# Tuning a minibinder against outer membrane protein W

The target is outer membrane protein W of Vibrio cholerae serotype O1: HQEGDFIVRAGIASVVPNDSSDKVLNTQSELAVNSNTQLGLTLGYMFTDNISFEVLAATPFSHKISTSGGELGSLGDIGETKHLPPTFMVQYYFGEANSTFRPYVGAGLNYTTFFDESFNGTGTNAGLSDLKLDDSWGLAANVGFDYMLNDSWFLNASVWYANIETTATYKAGADAKSTDVEINPWVFMIAGGYKF

The starting binder has 68 residues: GLEILKKLLEITLKGTKIGKKKLEKILEEAEKTDPEEAEMLEIVIEVVEIAIEDFEFQIEIVEEKIKA

The predicted pose of the binder on its target:
Amino acid sequence: HQEGDFIVRAGIASVVPNDSSDKVLNTQSELAVNSNTQLGLTLGYMFTDNISFEVLAATPFSHKISTSGGELGSLGDIGETKHLPPTFMVQYYFGEANSTFRPYVGAGLNYTTFFDESFNGTGTNAGLSDLKLDDSWGLAANVGFDYMLNDSWFLNASVWYANIETTATYKAGADAKSTDVEINPWVFMIAGGYKF
Amino acid sequence: GLEILKKLLEITLKGTKIGKKKLEKILEEAEKTDPEEAEMLEIVIEVVEIAIEDFEFQIEIVEEKIKA
Repeated sequence: HQEGDFIVRAGIASVVPNDSSDKVLNTQSELAVNSNTQLGLTLGYMFTDNISFEVLAATPFSHKISTSGGELGSLGDIGETKHLPPTFMVQYYFGEANSTFRPYVGAGLNYTTFFDESFNGTGTNAGLSDLKLDDSWGLAANVGFDYMLNDSWFLNASVWYANIETTATYKAGADAKSTDVEINPWVFMIAGGYKF
Repeated sequence: GLEILKKLLEITLKGTKIGKKKLEKILEEAEKTDPEEAEMLEIVIEVVEIAIEDFEFQIEIVEEKIKA
């Protein structure tokens, strides 16, 4: 990868939350967010042979929201959400422009917006409605490597961490409720890539 | 805020479209000299098109949230 190169990566991204929340509805139960695996896309540009910009561009991730532990843990999945987590990174690549093995480290910002939040039948039968999740800004970091197969094509593997925190607001019957949720996911990606 | 995110997405979309045009020129050359590479490059262009659509969708969502 040299100054002026465009980079595209496509593969499989697995979002694994390291989640926790406040206790809900005067119980010992917490809200939980499941893992999701789907298509991952990143786009990059080399400002120098060693410094790049990368953006994580993925189709929306869909996650189940469930209750965990305590009095309500037996309910399981009570709703779902989708999110778009655009993550903007600056990266330092080790090695030279023509190196076969190009490991990198990066830091940047995540902005996560949620949409299509809803309770399912289990959630609505429990009296829950009007689910919304707040937007989140947070820091992100990644490490990864590109392994060149030839002058243009390469394999990639990476690990990402993002600070993502939100507040869930909803109604329990007529009562307005809010619950702070930490998601703080690890993202694991394997991909093929093309530089041009 | 949301205005800054919109600007970042718009800059990223513009850069991605420039990259797509570069890919289209590389594909045109590959169609003449390396049909197997050309087929693979068509897939890369489709991937870039998915990213463009994703950024356009994200901009729409952000615009709706700004207006709310």

The site is a largely hydrophobic surface of target strands and nearby loops, met by two binder helices. All structures and binding outcomes here come from computation, not experiment. Mutations always belong to the binder, and each variant is compared with the parent sequence, the best design up to that point.

## 1. Positions 19 and 54

What follows from changing glycine 19 to alanine and aspartate 54 to tyrosine?

Predicted binding holds steady, so the parent sequence stays. Ala19 firms up a marginal contact with target Phe6 and Phe196, and Tyr54 rests against target Ala57, Ala58, Leu84 and Pro86. Losses elsewhere, including binder Lys65's hydrogen bond to the target backbone, may offset these gains.

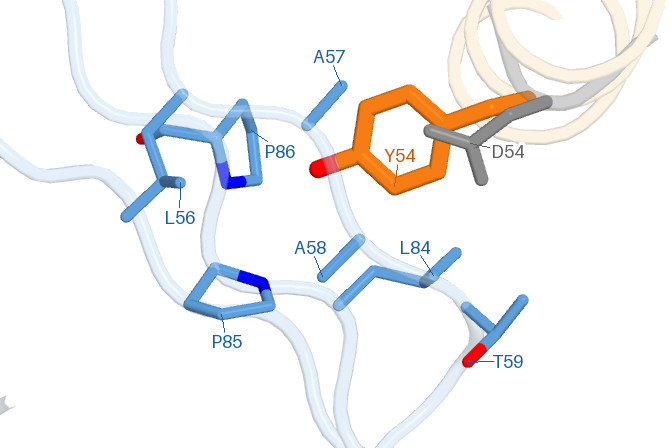
Aspartate 54 (gray) to tyrosine (orange), with target residues in blue, including Ala57, Leu84 and Pro86. Dashes in these pictures mark polar contacts in a single prediction; the text counts only contacts that most of the models share.

## 2. Positions 8 and 54

How does leucine 8 to phenylalanine fare with aspartate 54 to tyrosine?

The pair comes out about level in the prediction and is not kept. Phe8 meets target Phe88, as leucine does. Tyr54 hydrogen-bonds to the backbone of target Ala58, but binder Glu37 loses its bond to target Trp153.

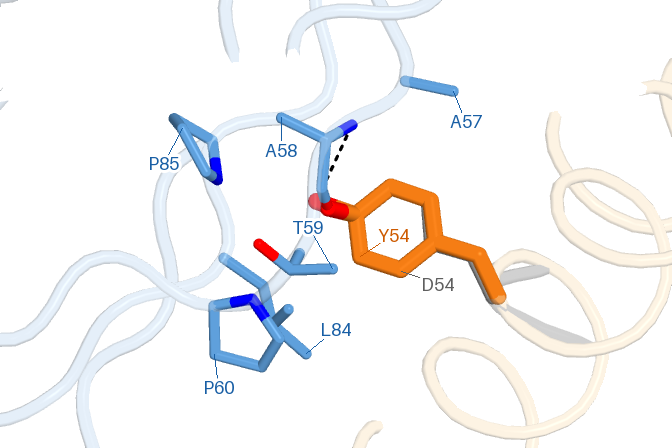
Aspartate 54 to tyrosine, beside target Ala57, Ala58, Thr59 and Leu84.

## 3. Positions 12 and 54

What if threonine 12 to serine accompanies aspartate 54 to tyrosine?

This variant probably falls behind in the prediction and is set aside. Lacking threonine's methyl group, Ser12 only grazes target Val55. Tyr54 again reaches target Leu84 and Pro86, while binder Phe55 loses target Ala57.

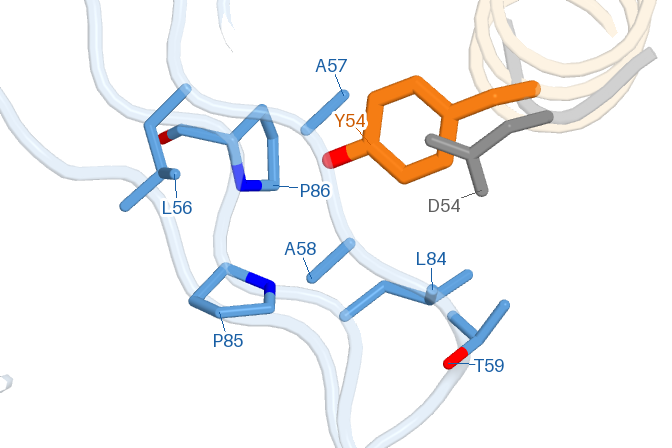
Aspartate 54 to tyrosine, near target Ala57, Leu84 and Pro86.

## 4. Positions 22 and 51

What do lysine 22 to arginine and alanine 51 to methionine do?

They are predicted to boost binding slightly, and both enter the parent sequence. Arg22 keeps lysine's hydrogen bond to the backbone of target Phe196, and its broader, donor-rich tip also bonds to that of target Gly4. Where Ala51 touches only target Leu43, the longer Met51 adds target Leu41 and Thr42. Either mutation could supply the gain.

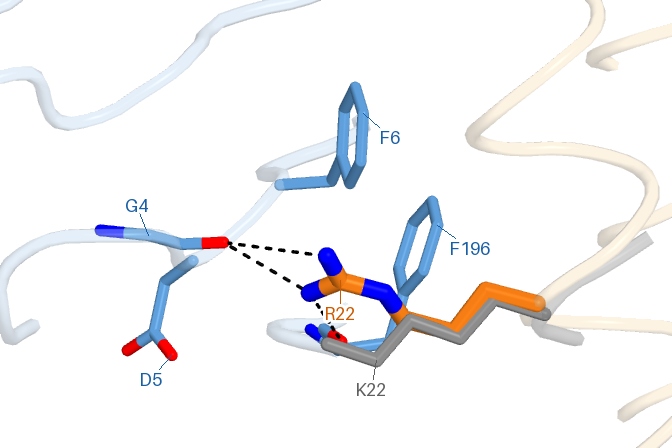
Lysine 22 to arginine, with target Gly4, Phe6 and Phe196.

## 5. Positions 37 and 54

What comes of changing glutamate 37 to isoleucine and aspartate 54 to valine?

The variant comes out behind in the prediction and is dropped. Ile37 cannot replace glutamate's hydrogen bond to target Trp153 and finds no lasting partner. Val54 gains contact with target Ala57, apparently too little to compensate.

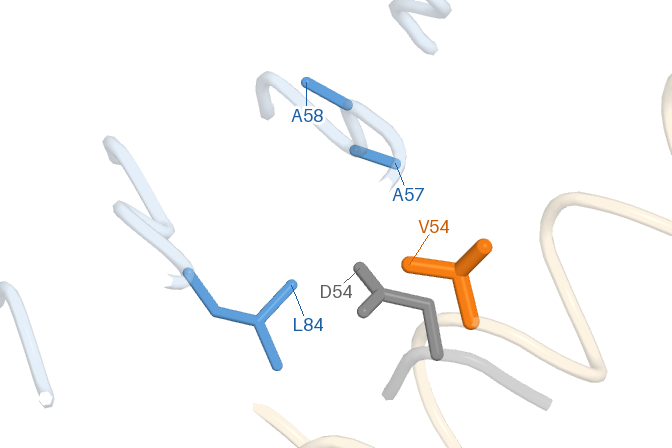
Aspartate 54 to valine, beside target Ala57, Ala58 and Leu84.

## 6. Positions 5 and 58

How does the binder respond to leucine 5 to asparagine and glutamine 58 to alanine?

It comes out ahead in the prediction and becomes the parent sequence. Leu5 lies against target Phe88 and Tyr111, whereas Asn5 touches and hydrogen-bonds to target Tyr111 and Trp137. Both aromatics carry polar groups, which may suit a small amide. Binder Ala58 gives up glutamine's contact with target Pro86, and its share of the result is unknown.

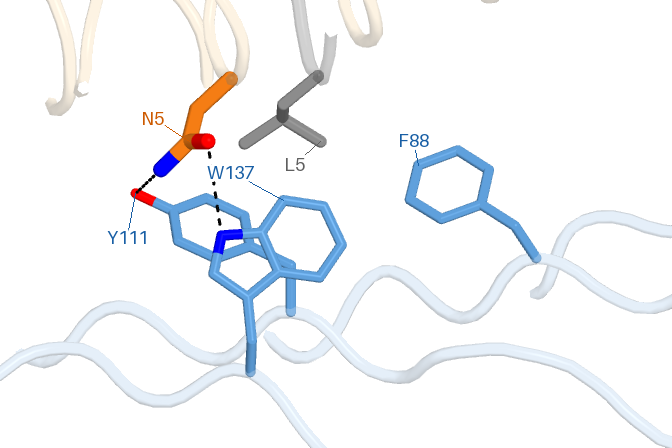
Leucine 5 to asparagine, among target Phe88, Tyr111 and Trp137.

## 7. Positions 5 and 8

What happens with asparagine 5 to tryptophan and leucine 8 to tyrosine?

The mutations are predicted to diminish binding, and neither is kept. Trp5 spreads onto target Phe88 and Leu109 but forfeits asparagine's hydrogen bonds, while Tyr8 loses leucine's contact with target Trp137. Together, the rings may be too bulky for this patch.

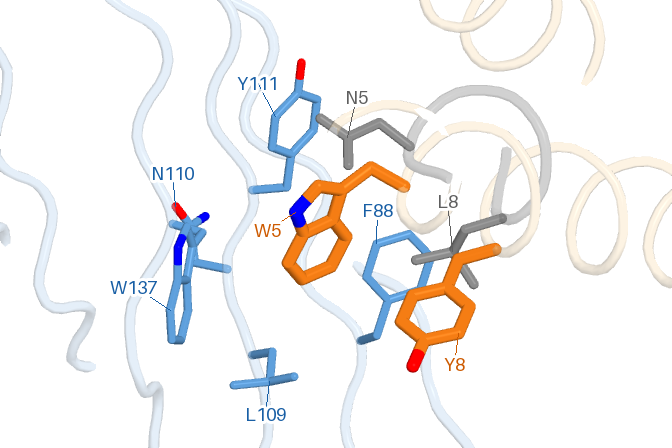
Asparagine 5 to tryptophan and leucine 8 to tyrosine, with target Phe88, Leu109, Tyr111 and Trp137.

## 8. Positions 8 and 19

Where do leucine 8 to phenylalanine and glycine 19 to alanine lead?

Predicted binding hardly moves, and the parent sequence stands. The new methyl of Ala19 meets target Phe6, Leu43 and Phe196. Phe8 keeps target Trp137 but loses target Phe88, so the effects may cancel.

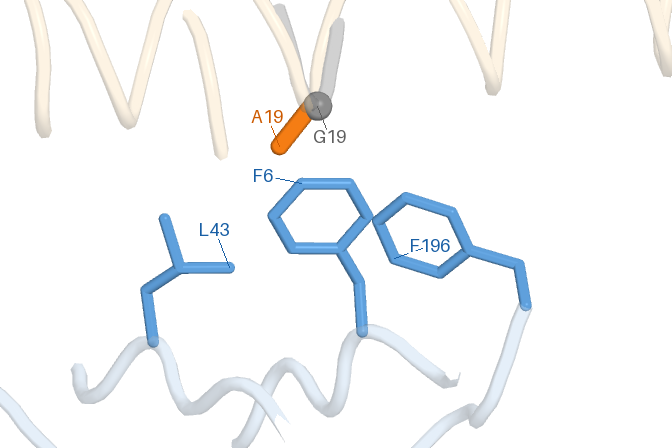
Glycine 19 to alanine, near target Phe6, Leu43 and Phe196.

## 9. Positions 5, 37 and 65

What results from asparagine 5 to methionine, glutamate 37 to leucine and lysine 65 to tyrosine?

The prediction puts this variant far behind, and it is discarded. Met5 loses the hydrogen bonds to target Tyr111 and Trp137. Tyr65 still bonds to the backbone of target Phe114 but surrenders lysine's salt bridge to target Asp135 and bond to target Thr113. Leu37, like the parent's glutamate, only brushes target Trp153. Lost polar pairing is a plausible cause, though no mutation is tested alone.

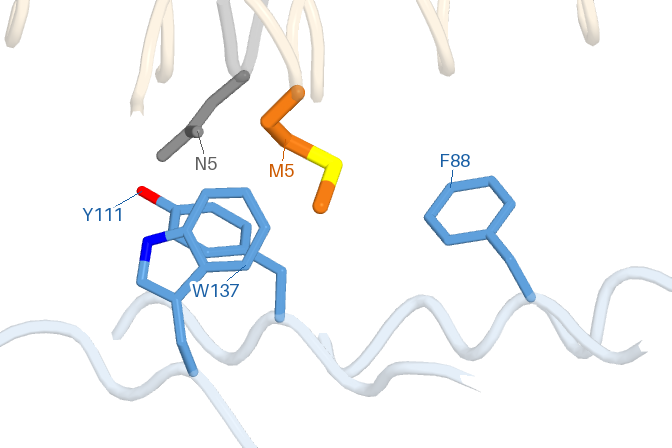
Asparagine 5 to methionine, among target Phe88, Tyr111 and Trp137.

## 10. Positions 22, 51 and 58

What about reverting arginine 22 to lysine, methionine 51 to alanine and alanine 58 to glutamine?

Reverting is predicted to diminish binding, so the parent sequence remains. Lys22 misses target Gly4, and Ala51 retains only target Leu43. Gln58 gains a backbone hydrogen bond to target Ala58, yet binder Asn5 trades its bonds to target Tyr111 and Trp137 for a bond to target Thr113. The result fits a benefit from Arg22 or Met51 without isolating either.

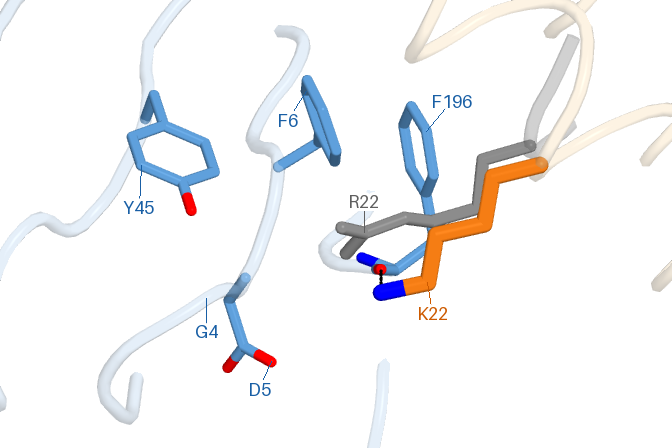
Arginine 22 to lysine, with target Gly4, Phe6 and Phe196.

## 11. Positions 5, 16 and 51

How do asparagine 5 to glycine, threonine 16 to serine and methionine 51 to alanine perform?

They come out behind in the prediction and are not carried forward. Gly5 scarcely reaches target Tyr111 and Trp137, Ser16 loosens contact with target Leu43, and Ala51 loses target Leu41, Thr42 and Ala57. Trimming all three probably leaves too little surface covered.

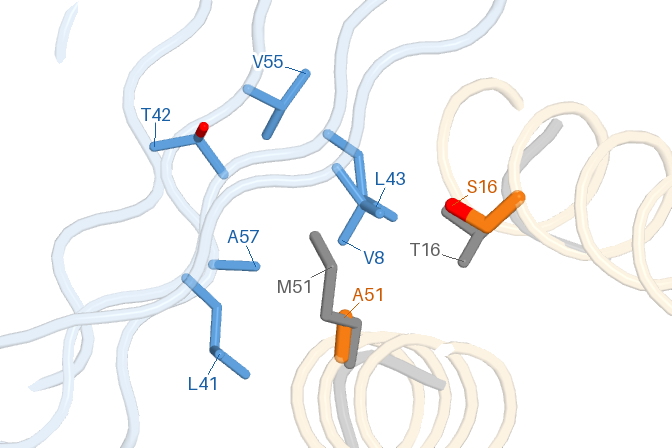
Methionine 51 to alanine and threonine 16 to serine, around target Leu41, Thr42 and Leu43.

## 12. Positions 5, 8 and 54

What is the effect of asparagine 5 to alanine, leucine 8 to phenylalanine and aspartate 54 to tyrosine?

A slight boost in binding is predicted, making this the parent sequence. Ala5 stays against target Tyr111 and Trp137 without hydrogen bonds, so those bonds appear dispensable. Phe8 keeps target Phe88 and Trp137. Tyr54 exchanges aspartate's bond to target Thr59 for a bond to the backbone of target Ala58, and its ring adds target Ala57, Pro60, Leu84 and Pro86. The last two mutations are neutral together in variant 2, but the background differs, so Ala5 cannot take sole credit.

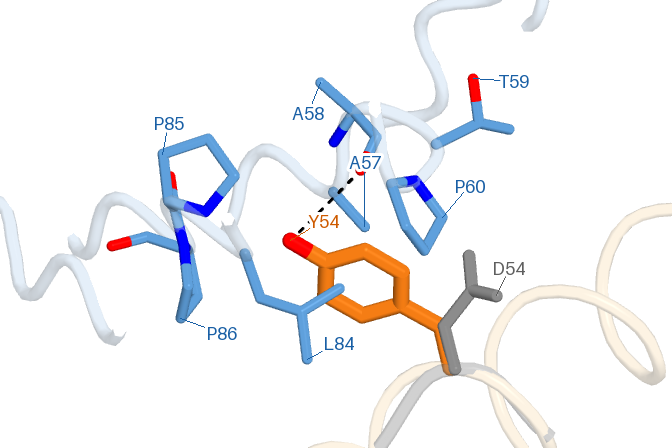
Aspartate 54 to tyrosine, with target Ala57, Ala58, Pro60, Leu84 and Pro86.

## 13. Positions 2 and 8

What do leucine 2 to lysine and phenylalanine 8 to asparagine bring?

The prediction is essentially unchanged, and neither is adopted. Binder position 2 stays at the fringe, near target Tyr111 and Asp135. Asn8 keeps target Phe88 but loses target Trp137, suggesting that a ring is optional here.

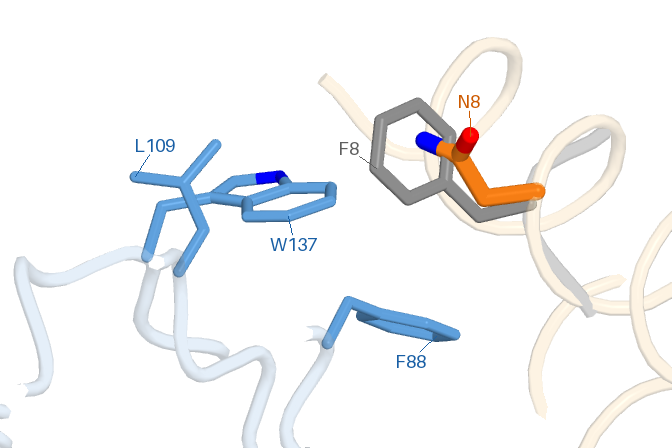
Phenylalanine 8 to asparagine, near target Phe88, Leu109 and Trp137.

## 14. Positions 54 and 55

How does tyrosine 54 to phenylalanine combine with phenylalanine 55 to tryptophan?

The variant roughly ties in the prediction, leaving the parent sequence in place. Phe54 loses target Pro60 and the hydrogen bond to target Ala58 but preserves the other ring contacts. Trp55 meets target Val55 and Ala57 as phenylalanine does, finding no new partner for its extra bulk.

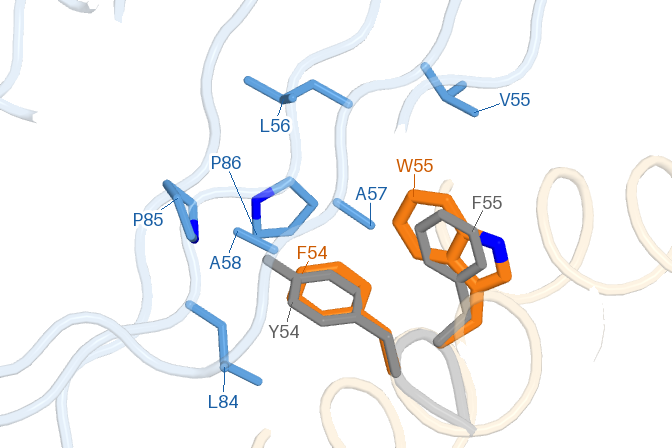
Tyrosine 54 to phenylalanine and phenylalanine 55 to tryptophan, beside target Val55, Ala57 and Leu84.

## 15. Positions 12 and 54

What happens on changing threonine 12 to proline and tyrosine 54 to glutamate?

Predicted binding stays about even, and the parent sequence is retained. Pro12 keeps target Val55 and adds target Phe88, while Glu54 touches only target Ala58 and Thr59. Proline often strains helices and the ring contacts are gone, so the contacts do not readily explain the tie.

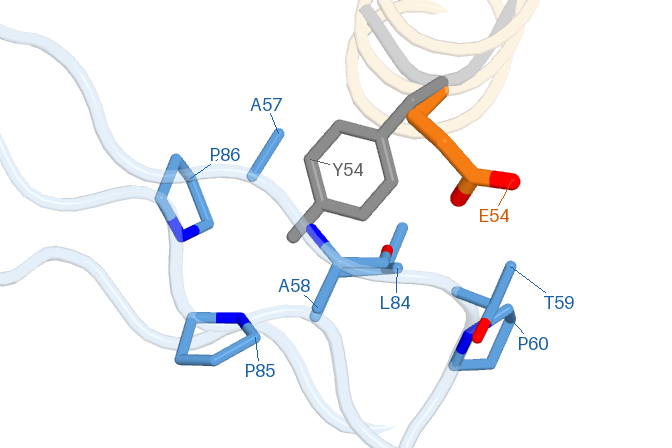
Tyrosine 54 to glutamate, with target Ala58, Thr59 and Leu84.

## 16. Positions 8, 12 and 19

What follows from phenylalanine 8 to methionine, threonine 12 to serine and glycine 19 to alanine?

No clear change in binding is predicted, so none is kept. Flexible Met8 preserves the contacts with target Phe88 and Trp137. Ser12 eases off target Val55, perhaps balanced by Ala19 settling against target Phe6, Leu43 and Phe196.

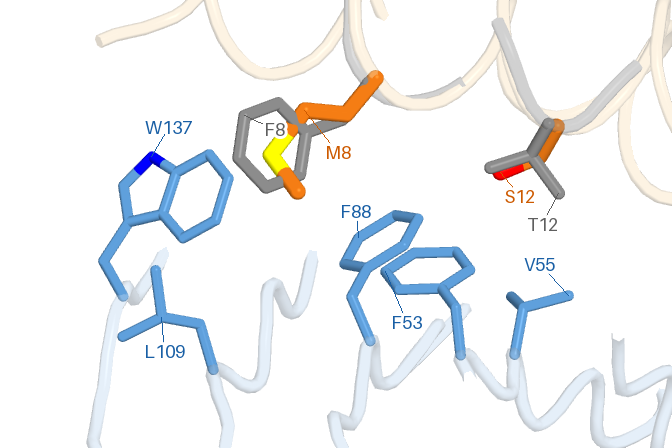
Phenylalanine 8 to methionine and threonine 12 to serine, near target Val55, Phe88 and Trp137.

## The final design

Variant 12 is the best overall and comes out far ahead of the start in the prediction: GLEIAKKFLEITLKGTKIGKKRLEKILEEAEKTDPEEAEMLEIVIEVVEIMIEYFEFAIEIVEEKIKA

It carries Ala5, Phe8, Arg22, Met51, Tyr54 and Ala58, and its interface is modelled with confidence.

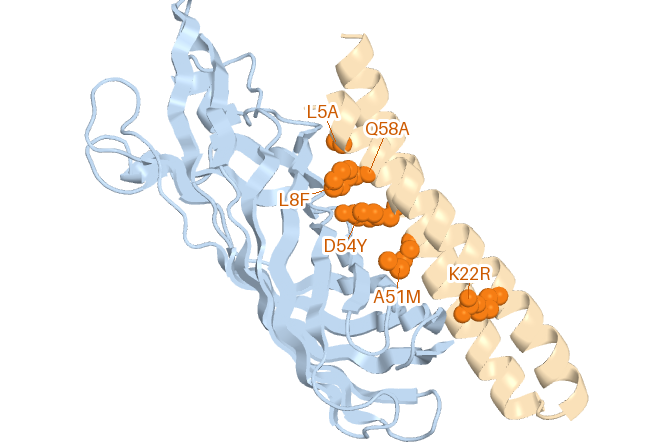
The final complex, with the target pale blue, the binder pale orange and side chains that differ from the start as orange spheres.

## What this target wants

The predictions favor a broad hydrophobic face with polar anchors. Binder Met51 covers target Leu41 to Leu43, while the unvaried binder residues Leu23, Met40, Leu41 and Val44 meet the patch of target Trp153, Tyr194 and Phe196. The favored anchors are binder Arg22 at the backbone of target Gly4 and Phe196, binder Lys65 at target Asp135, and possibly binder Glu37 at target Trp153.

At binder position 5, the predictions favor compact alanine or asparagine against target Tyr111 and Trp137. Binder positions 8 and 54 accommodate rings without appearing to require them.

The computed setbacks argue against bulky residues or glycine at binder position 5, alanine at 51, and hydrophobic replacements at 37 or 65. Because every variant combines mutations, each of these preferences remains an inference.